Side-chain swaps in a minibinder against a class II aldolase/adducin family protein

The target was a class II aldolase/adducin family protein from Actinomycetota. The site was a surface formed by two helical stretches and their neighbouring loops, with exposed hydrophobic side chains lying among charged ones. Every structure described here, and every gain, loss or lack of change, was estimated by computation rather than measured.

Target sequence: MTSRNGAGARARLVAHAQRLVPDDLAVGTSGNLSVRLGDEILITPGGMPYDGMTPADIVRIDERGAPADPRRRPSSELPMHRLAYEVSGAGAVVHTHSSYATAVACALDELPAVHYLLAAVGGTVPVVPYATFGSDELAHHMARGLAGRRAVLLGNHGVLTVGATLEEAYGHAVTVEWCAALYHRASQLGSPRILDDAEIEHVGERFRSLGYLAHQQGER

Starting binder, a 63-residue minibinder: MSDSKYGKFYYNYGDEKVLVIFNKETDDIKDIIVVNKKQDEELIKKIKKEVIKKGPKELYERQ

In silico complex, binder last:
């Protein structure tokens, strides 16, 4: 069972947070991650360098949306994380400032389905309108774009992804960044061919089936 | 930095679970979001009409 303070979840959050900069998903102290524990949330602190971050630095947010220890300063993006849980039912939220995905968010209204891997997040990834970081307005824009998907791009800002687990949500952030870089590169060669919604849905079904079929194949 | 000017509550519209966001002072609806689904504008219009008729603040306070 999960410990009372979520010691394992805190350690996983720190480990993933410390990957953000080496994985080119964030610069400096940008980016933030959270996981849900029942009615509470564990979230990365605001403005703290990732190097040297410890499990004790992770902030526990009670069911009312306040830090359980009022001296703790959660990420300023806590409103966005909280609303992501409410519209997605996910177990984890990852927010990044990865440069290729953010470039799409600065220039386009969406990241088109340039690669079949985007089926894992629902296909085409919408860009929602800009709003000031940490604001309720940003969270509301994000929630509208995220509902029914696992990824959304934030105008002039970055990316938010969700998943059942922290690993899944983080993996989606990696996939979105990779696909954004791919889209940029393909656009230099000409007009990229975009997969239609029917094919994206078909791939999504195949992903679910192959996970099941992979387990059955291992039994063979 | 305490309460947001926005209230939020879940609302059931048929089989749909819906998140309603409204301005607590003006009673104006800020947003209607169908949970776990890509948004359908025609459905949202129908839900919004029903929520306005019942009163967002009234619904919020029953939660």
């Amino acid at each position: 069972m999960t410990s009372r303070n979520g010691a394992g979840a805190r350690a996983r959050l720190v480990a993933h947070a410390q990957r953000l900069v080496p994985d080119d998903l964030a610069v400096g102290t940008s980016g933030n991650l959270s996981v849900r524990l029942g009615d509470e949330i564990l979230i990365t602190p605001g403005g703290m360098p990732y190097d040297g971050m410890t499990p004790a630095d992770i902030v526990r947010i009670d069911e009312r949306g306040a830090p359980a220890d009022p001296r703790r300063r959660p990420s300023s993006e806590l409103p966005m994380h909280r609303l992501a849980y409410e519209v997605s039912g996910a177990g984890a939220v990852v927010h990044t400032h990865s440069s290729y995905a953010t470039a799409v968010a600065c220039a386009l209204d969406e990241l088109p389905a340039v690669h079949y891997l985007l089926a894992a997040v629902g296909g085409t990834v919408p860009v929602v309108p800009y709003a000031t970081f940490g604001s309720d307005e940003l969270a509301h824009h994000m929630a509208r774009g995220l509902a029914g998907r696992r990824a959304v791009l934030l105008g002039n800002h970055g990316v938010l992804t969700v998943g059942a687990t922290l690993e899944e949500a983080y993996g989606h952030a990696v996939t979105v960044e990779w696909c954004a870089a791919l889209y940029h590169r393909a656009s230099q060669l000409g007009s990229p061919r975009i997969l239609d919604d029917a094919e994206i849905e078909h791939v999504g079904e195949r992903f679910r089936s192959l996970g099941y079929l992979a387990h059955q194949q291992g039994e063979r | 930095m305490s309460d947001s000017k926005y209230g939020k509550f879940y609302y059931n519209y048929g089989d749909e679970k819906v998140l309603v966001i409204f301005n607590k002072e003006t009673d104006d609806i800020k947003d209607i979001i169908v949970v776990n689904k890509k948004q359908d504008e025609e459905l949202i219009k129908k839900i919004k009409k029903e929520v306005i008729k019942k009163g967002p603040k009234e619904l919020y306070e029953r939660q």

The binder met the target mainly through three strands and the loop after the third. From the first strand, binder Y6 lay against target D136 and H140 and hydrogen-bonded to E137, while binder K8 and Y10 engaged target E86. From the second, binder L19 and I21 rested on target L83 and H140 respectively. On the third, binder D31 formed a salt bridge with target R144, and binder I33 sat against target V87, A143 and R144. The following loop ran past target V87 and S88 towards G148 and R149. Each design was made from the best one so far, called the reference, and compared with it.

The first design carried N36Q, and the predicted effect was neutral. In the loop after the third strand, asparagine and glutamine both made a backbone-to-backbone hydrogen bond with target V87 and leaned against target S88. A main-chain bond does not depend on an extra methylene in the side chain, which may be why little changed. The starting binder remained the reference.

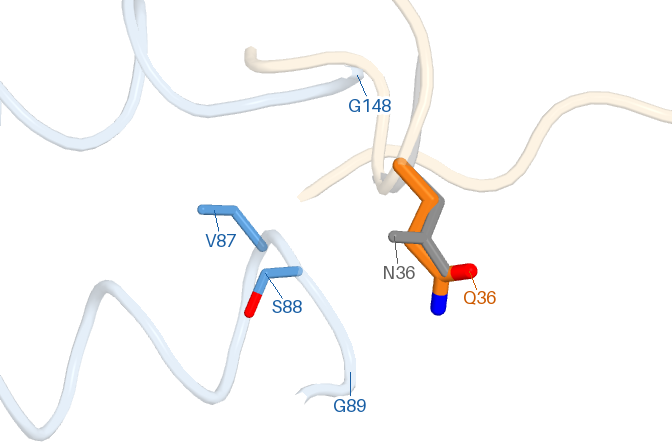
N36Q beside target V87, S88, G89 and G148, with the old side chain in gray, the new one in orange and the target's residues in blue. In every panel, a dashed line is a polar contact in that particular model; a bond that most other predictions lack is treated as absent in the text.

With K30E, on the third strand, the modelled interaction got stronger. The lysine had only grazed target E137 and H140, and the glutamate only grazed H140, so the contacts did not explain the gain. The charge reversal may have suited the wider electrostatic surroundings or the binder's own fold, but no new bond to the target appeared. This design became the reference.

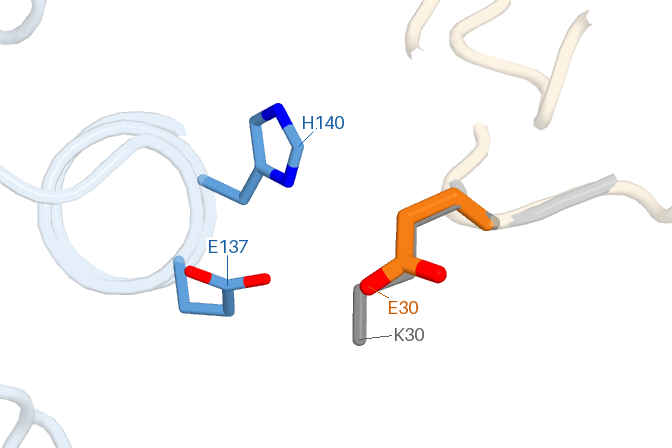
K30E shown with target E137 and H140.

K37Q performed about as well as the reference in silico. Both side chains at this loop position made only glancing contact with target A147 and G148. The positive charge apparently contributed little that a flexible, neutral amide could not replace. The swap was not kept.

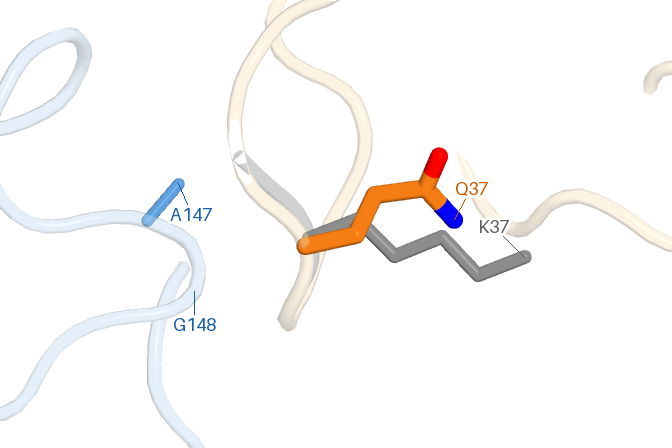
K37Q shown with target A147 and G148.

M1V left the modelled interaction essentially unchanged. The binder's N-terminal methionine had just brushed target R64, and the shorter valine made no consistent contact with the target. There had probably been little to lose, and methionine stayed.

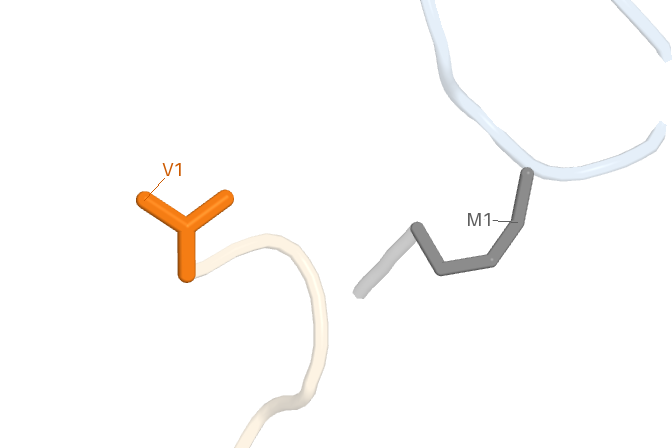
M1V, with the old binder laid onto the new pose and no target residue close enough to be drawn.

For I32F, on the third strand, the predicted effect was strongly negative. Binder I32 had taken part in a backbone hydrogen bond with target R144, whereas the phenylalanine had no lasting target contact. Some way off, the hydrogen bond from binder Y6 to target E137 disappeared too. Replacing a beta-branched side chain with a bulky ring may have shifted the strand, and with it the seating of the binder. The reference kept its isoleucine.

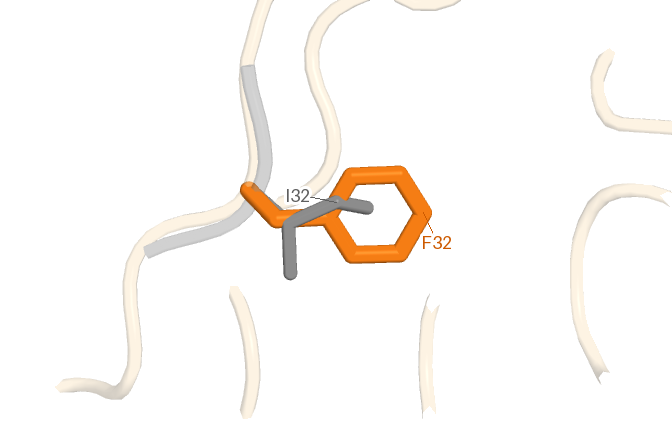
I32F, with no target residue close enough to be drawn.

K8Y, on the first strand, outperformed the reference in silico. The lysine had formed a salt bridge with target E86, but at the cost of lying near the like charge of target R82. The tyrosine instead settled against target L83 and H140 and hydrogen-bonded to H140, and binder Y10 gained a further hydrogen bond to E86. A tyrosine ring can cover hydrophobic surface while its hydroxyl serves a polar partner, and that combination, with the repulsion removed, probably outweighed the lost salt bridge. Y8 joined E30 in the new reference.

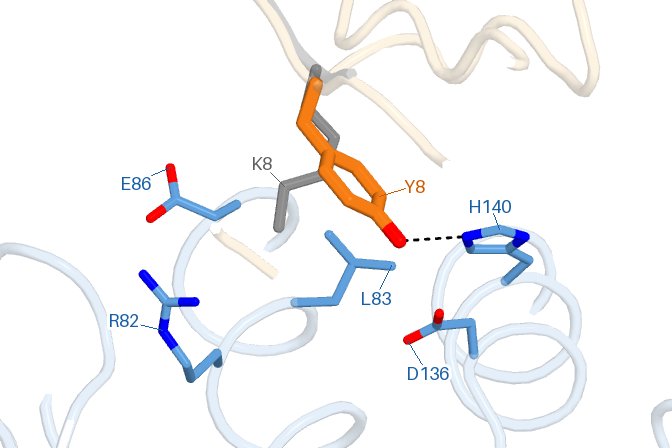
K8Y shown with target R82, L83, E86, D136 and H140.

The modelled interaction got weaker with Q39N. The glutamine, in the loop after the third strand, had lain against target R144. The shorter asparagine hydrogen-bonded to the backbone of that residue instead, and binder V35 lost its contact with target V87. The new bond may have drawn the loop out of position, and it seemed a poor exchange for the packing given up. Glutamine was retained.

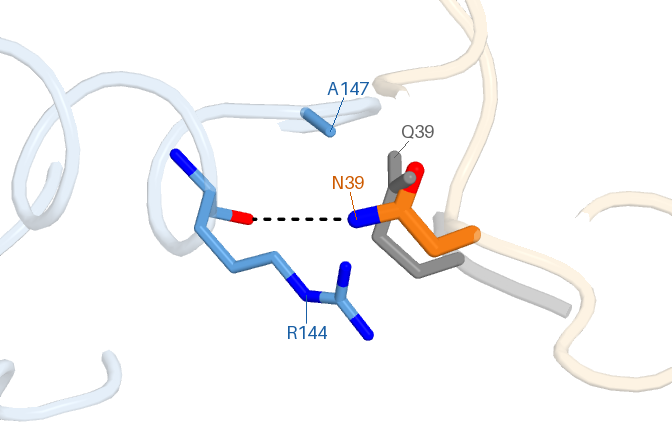
Q39N shown with target R144 and A147.

M1L had no appreciable predicted effect. In the current reference, binder M1 rested against target R82, and leucine did the same. One medium-sized hydrophobic side chain apparently stood in for another, and the reference was left as it was.

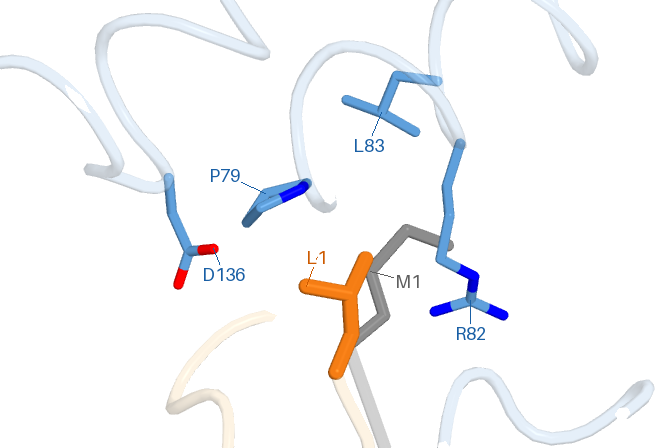
M1L shown with target P79, R82, L83 and D136.

M1W likewise came out level with the reference in silico. The larger indole kept the contact with target R82 and also reached target L83, without any evident benefit. With valine, leucine and tryptophan all making little difference, the likely reading was that the terminus was too mobile for its contacts to count for much. Methionine again stayed.

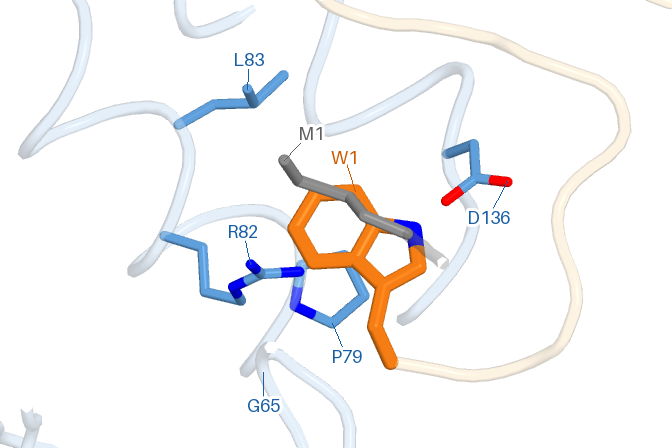
M1W shown with target G65, P79, R82, L83 and D136, the old binder laid onto the new pose.

K37W underperformed the reference by a wide margin in silico. Where the lysine had merely skimmed target A147 and G148, the tryptophan design could not be placed on the target with confidence, so there were no reliable new contacts to interpret. Since glutamine had been tolerated here, the loss of charge was an unlikely cause. A large, rigid ring may have been hard to accommodate in this loop. The swap was dropped.

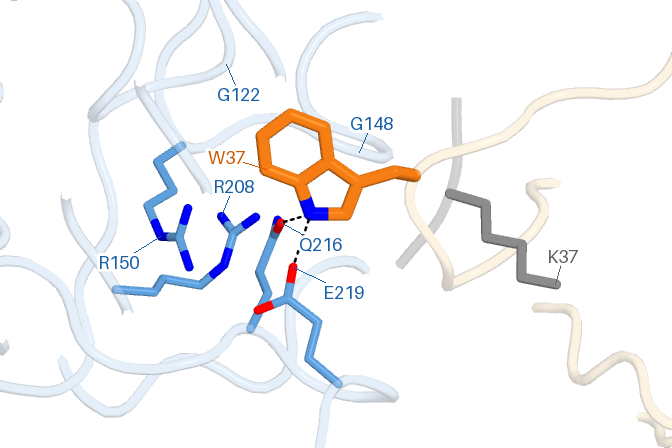
K37W shown with target G122, G148, R150, R208, Q216 and E219.

N36Q was then made in the binder carrying E30 and Y8, and its predicted effect was positive. In this reference the asparagine still had its backbone bond with target V87 but no longer lay against target S88. Glutamine kept the bond and restored that contact. This could explain why the same swap had been neutral earlier, when asparagine already reached S88. Q36 was carried forward in the new reference.

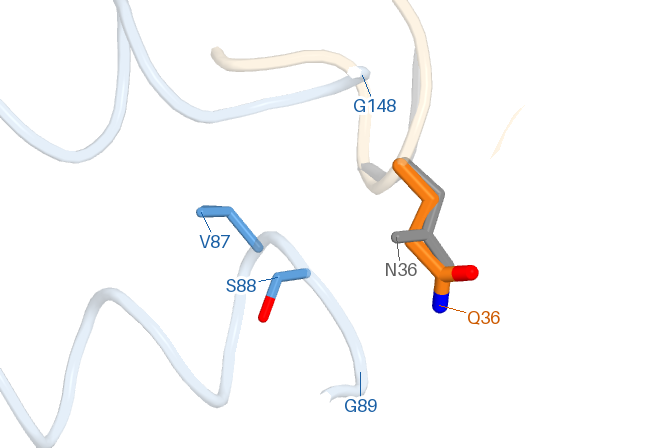
N36Q shown with target V87, S88, G89 and G148.

E30L made the modelled interaction much weaker. Leucine, like glutamate, hardly touched target H140, but the contacts around it were rearranged. Binder Y6 and Y8 both came away from H140, and Y8 lost its hydrogen bond there and moved against target E86. Binder D31 now lay against H140 and hydrogen-bonded to it. Position 30 therefore seemed to act indirectly, perhaps by influencing how the strands sat over the histidine, with glutamate preferred to both lysine and leucine. E30 stayed.

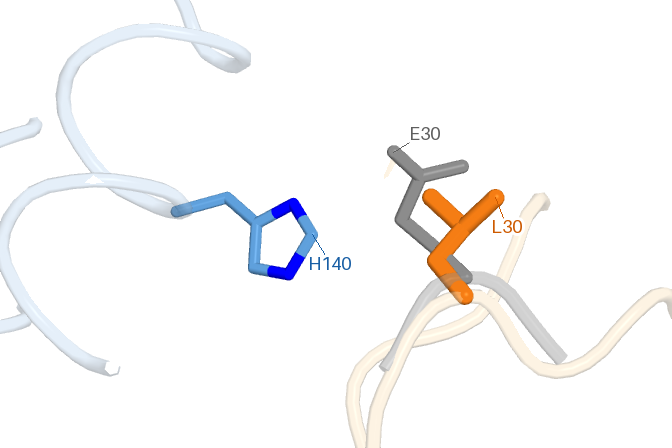
E30L shown with target H140.

The triple swap I29L/I44R/R62K outperformed the reference in silico. Neither position 29, in a loop, nor position 62, in the second helix, made a persistent target contact before or after. In the first helix, binder I44 had only grazed target R144, and the arginine put a like charge close to it. Binder D31 and Q39 also stopped packing against R144, and binder E41 lost a salt bridge with it. These contacts did not account for the gain, and none of the swaps was tested alone, so none could be given the credit. All three entered the reference.

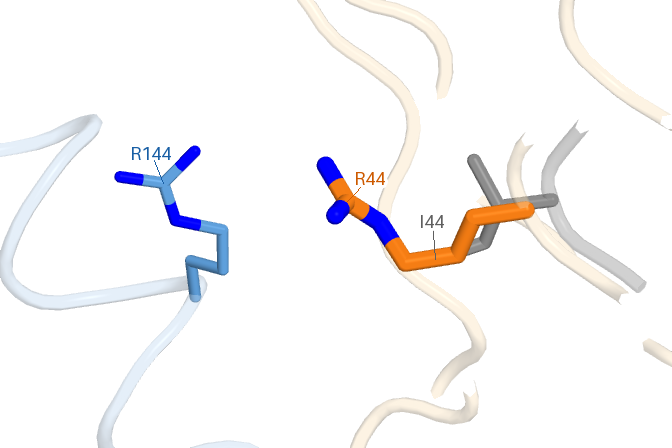
I44R shown with target R144.

The predicted effect of I33M, on the third strand, was negative. Methionine touched the same target residues as isoleucine had, V87, A143 and R144, so the difference was not one of partners. Isoleucine is beta-branched, favors strands and has less freedom to lose on burial, which may have made it the better fit for this hydrophobic patch. It was retained.

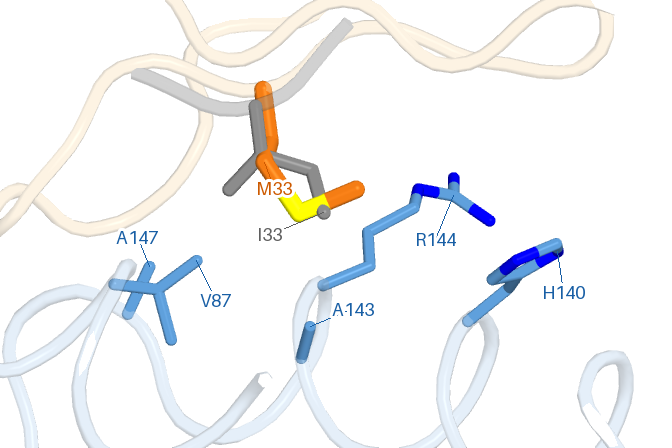
I33M shown with target V87, H140, A143, R144 and A147.

With K5I the modelled interaction got neither stronger nor weaker. The lysine, in the N-terminal loop, had been only in fleeting contact with target E137, and isoleucine made no regular contact at all. Despite the opposite charges, the lysine had apparently gained little from that glutamate. The reference did not change.

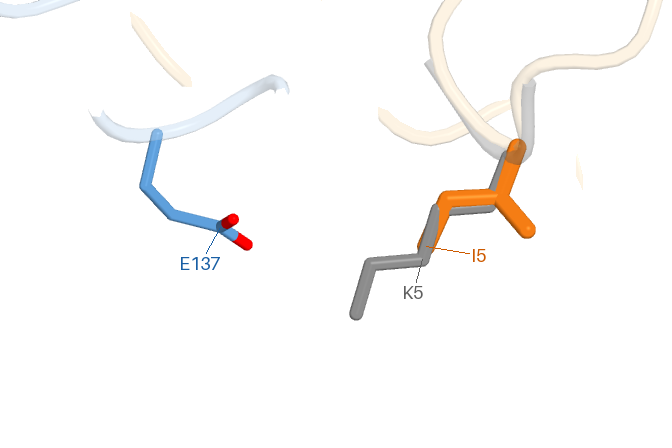
K5I shown with target E137.

Y8K/Q36P/K37N had a large negative predicted effect. The reference had binder Y8 against target L83 and H140, Q36 against V87 and S88, and K37 lightly touching A147 and G148, but the new design gave no trustworthy placement on the target. It reversed a previously favorable swap and put a proline where the backbone had bonded to the target. Either could have contributed, as could the asparagine, and this design could not separate them. None was kept.

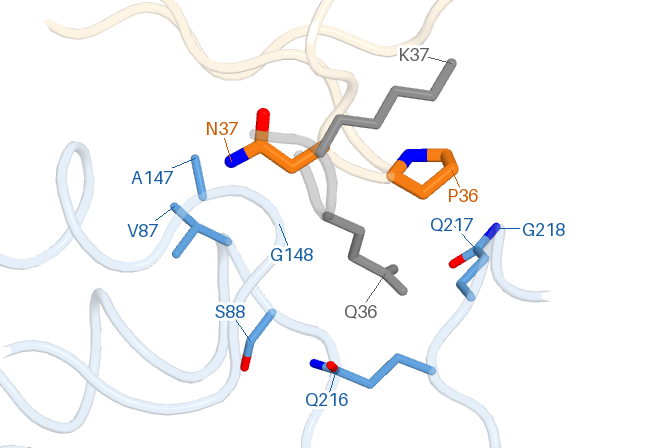
Q36P and K37N shown with target V87, S88, A147, G148, Q216, Q217 and G218.

Q36P on its own underperformed the reference in silico. The backbone bond with target V87 and the contact with S88 gave way to a backbone bond with target G148 and contact with Q217. Binder Y6 gained packing against target E137, while Y10 lost its packing against E86. Proline has no amide hydrogen and restricts the main chain, so it probably could not hold the arrangement that asparagine and glutamine shared. The loss was smaller than for the triple swap, suggesting that Y8K, K37N or both had added to that one. Glutamine stayed.

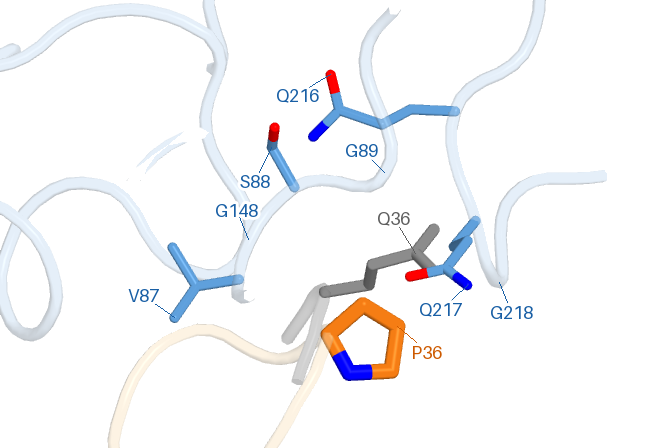
Q36P shown with target V87, S88, G89, G148, Q216, Q217 and G218.

The best design overall was the one produced by I29L/I44R/R62K, which differed from the start by K8Y/I29L/K30E/N36Q/I44R/R62K. It far outperformed the starting binder in silico, and its interface was predicted with confidence.

Final binder: MSDSKYGYFYYNYGDEKVLVIFNKETDDLEDIIVVQKKQDEELRKKIKKEVIKKGPKELYEKQ

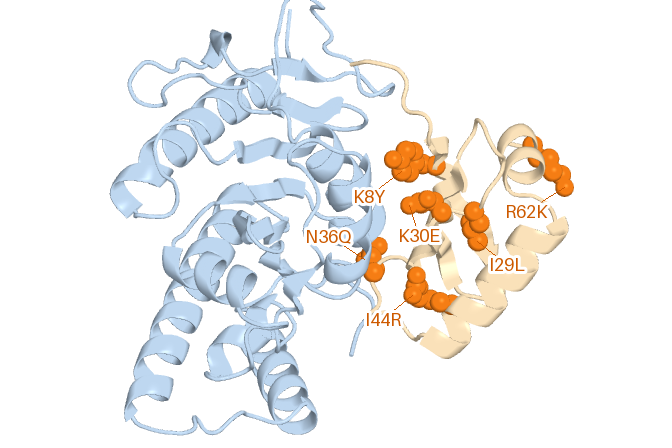
The whole final complex, with the target in pale blue, the binder in pale orange and the side chains that differ from the start as orange spheres.

The predictions favored a binder that covered target L83, E86 and H140 with side chains able both to pack and to hydrogen-bond. Tyrosine was preferred to lysine at binder position 8, flanked by Y6 at target D136, E137 and H140 and by Y10 at target E86, although those two were never varied. The patch formed by target V87, A143 and R144 favored isoleucine over methionine at binder position 33, with the D31 salt bridge to R144 alongside. The loop did best with glutamine at 36, bonding through its backbone to target V87 and reaching S88, and with glutamine rather than asparagine at 39. Glutamate at 30 and isoleucine at 32 were also favored, apparently for indirect reasons, while positions 1 and 5 were indifferent to the swaps tried. The changes to avoid, on these predictions, were bulky aromatics at 32 and 37, leucine at 30 and proline at 36.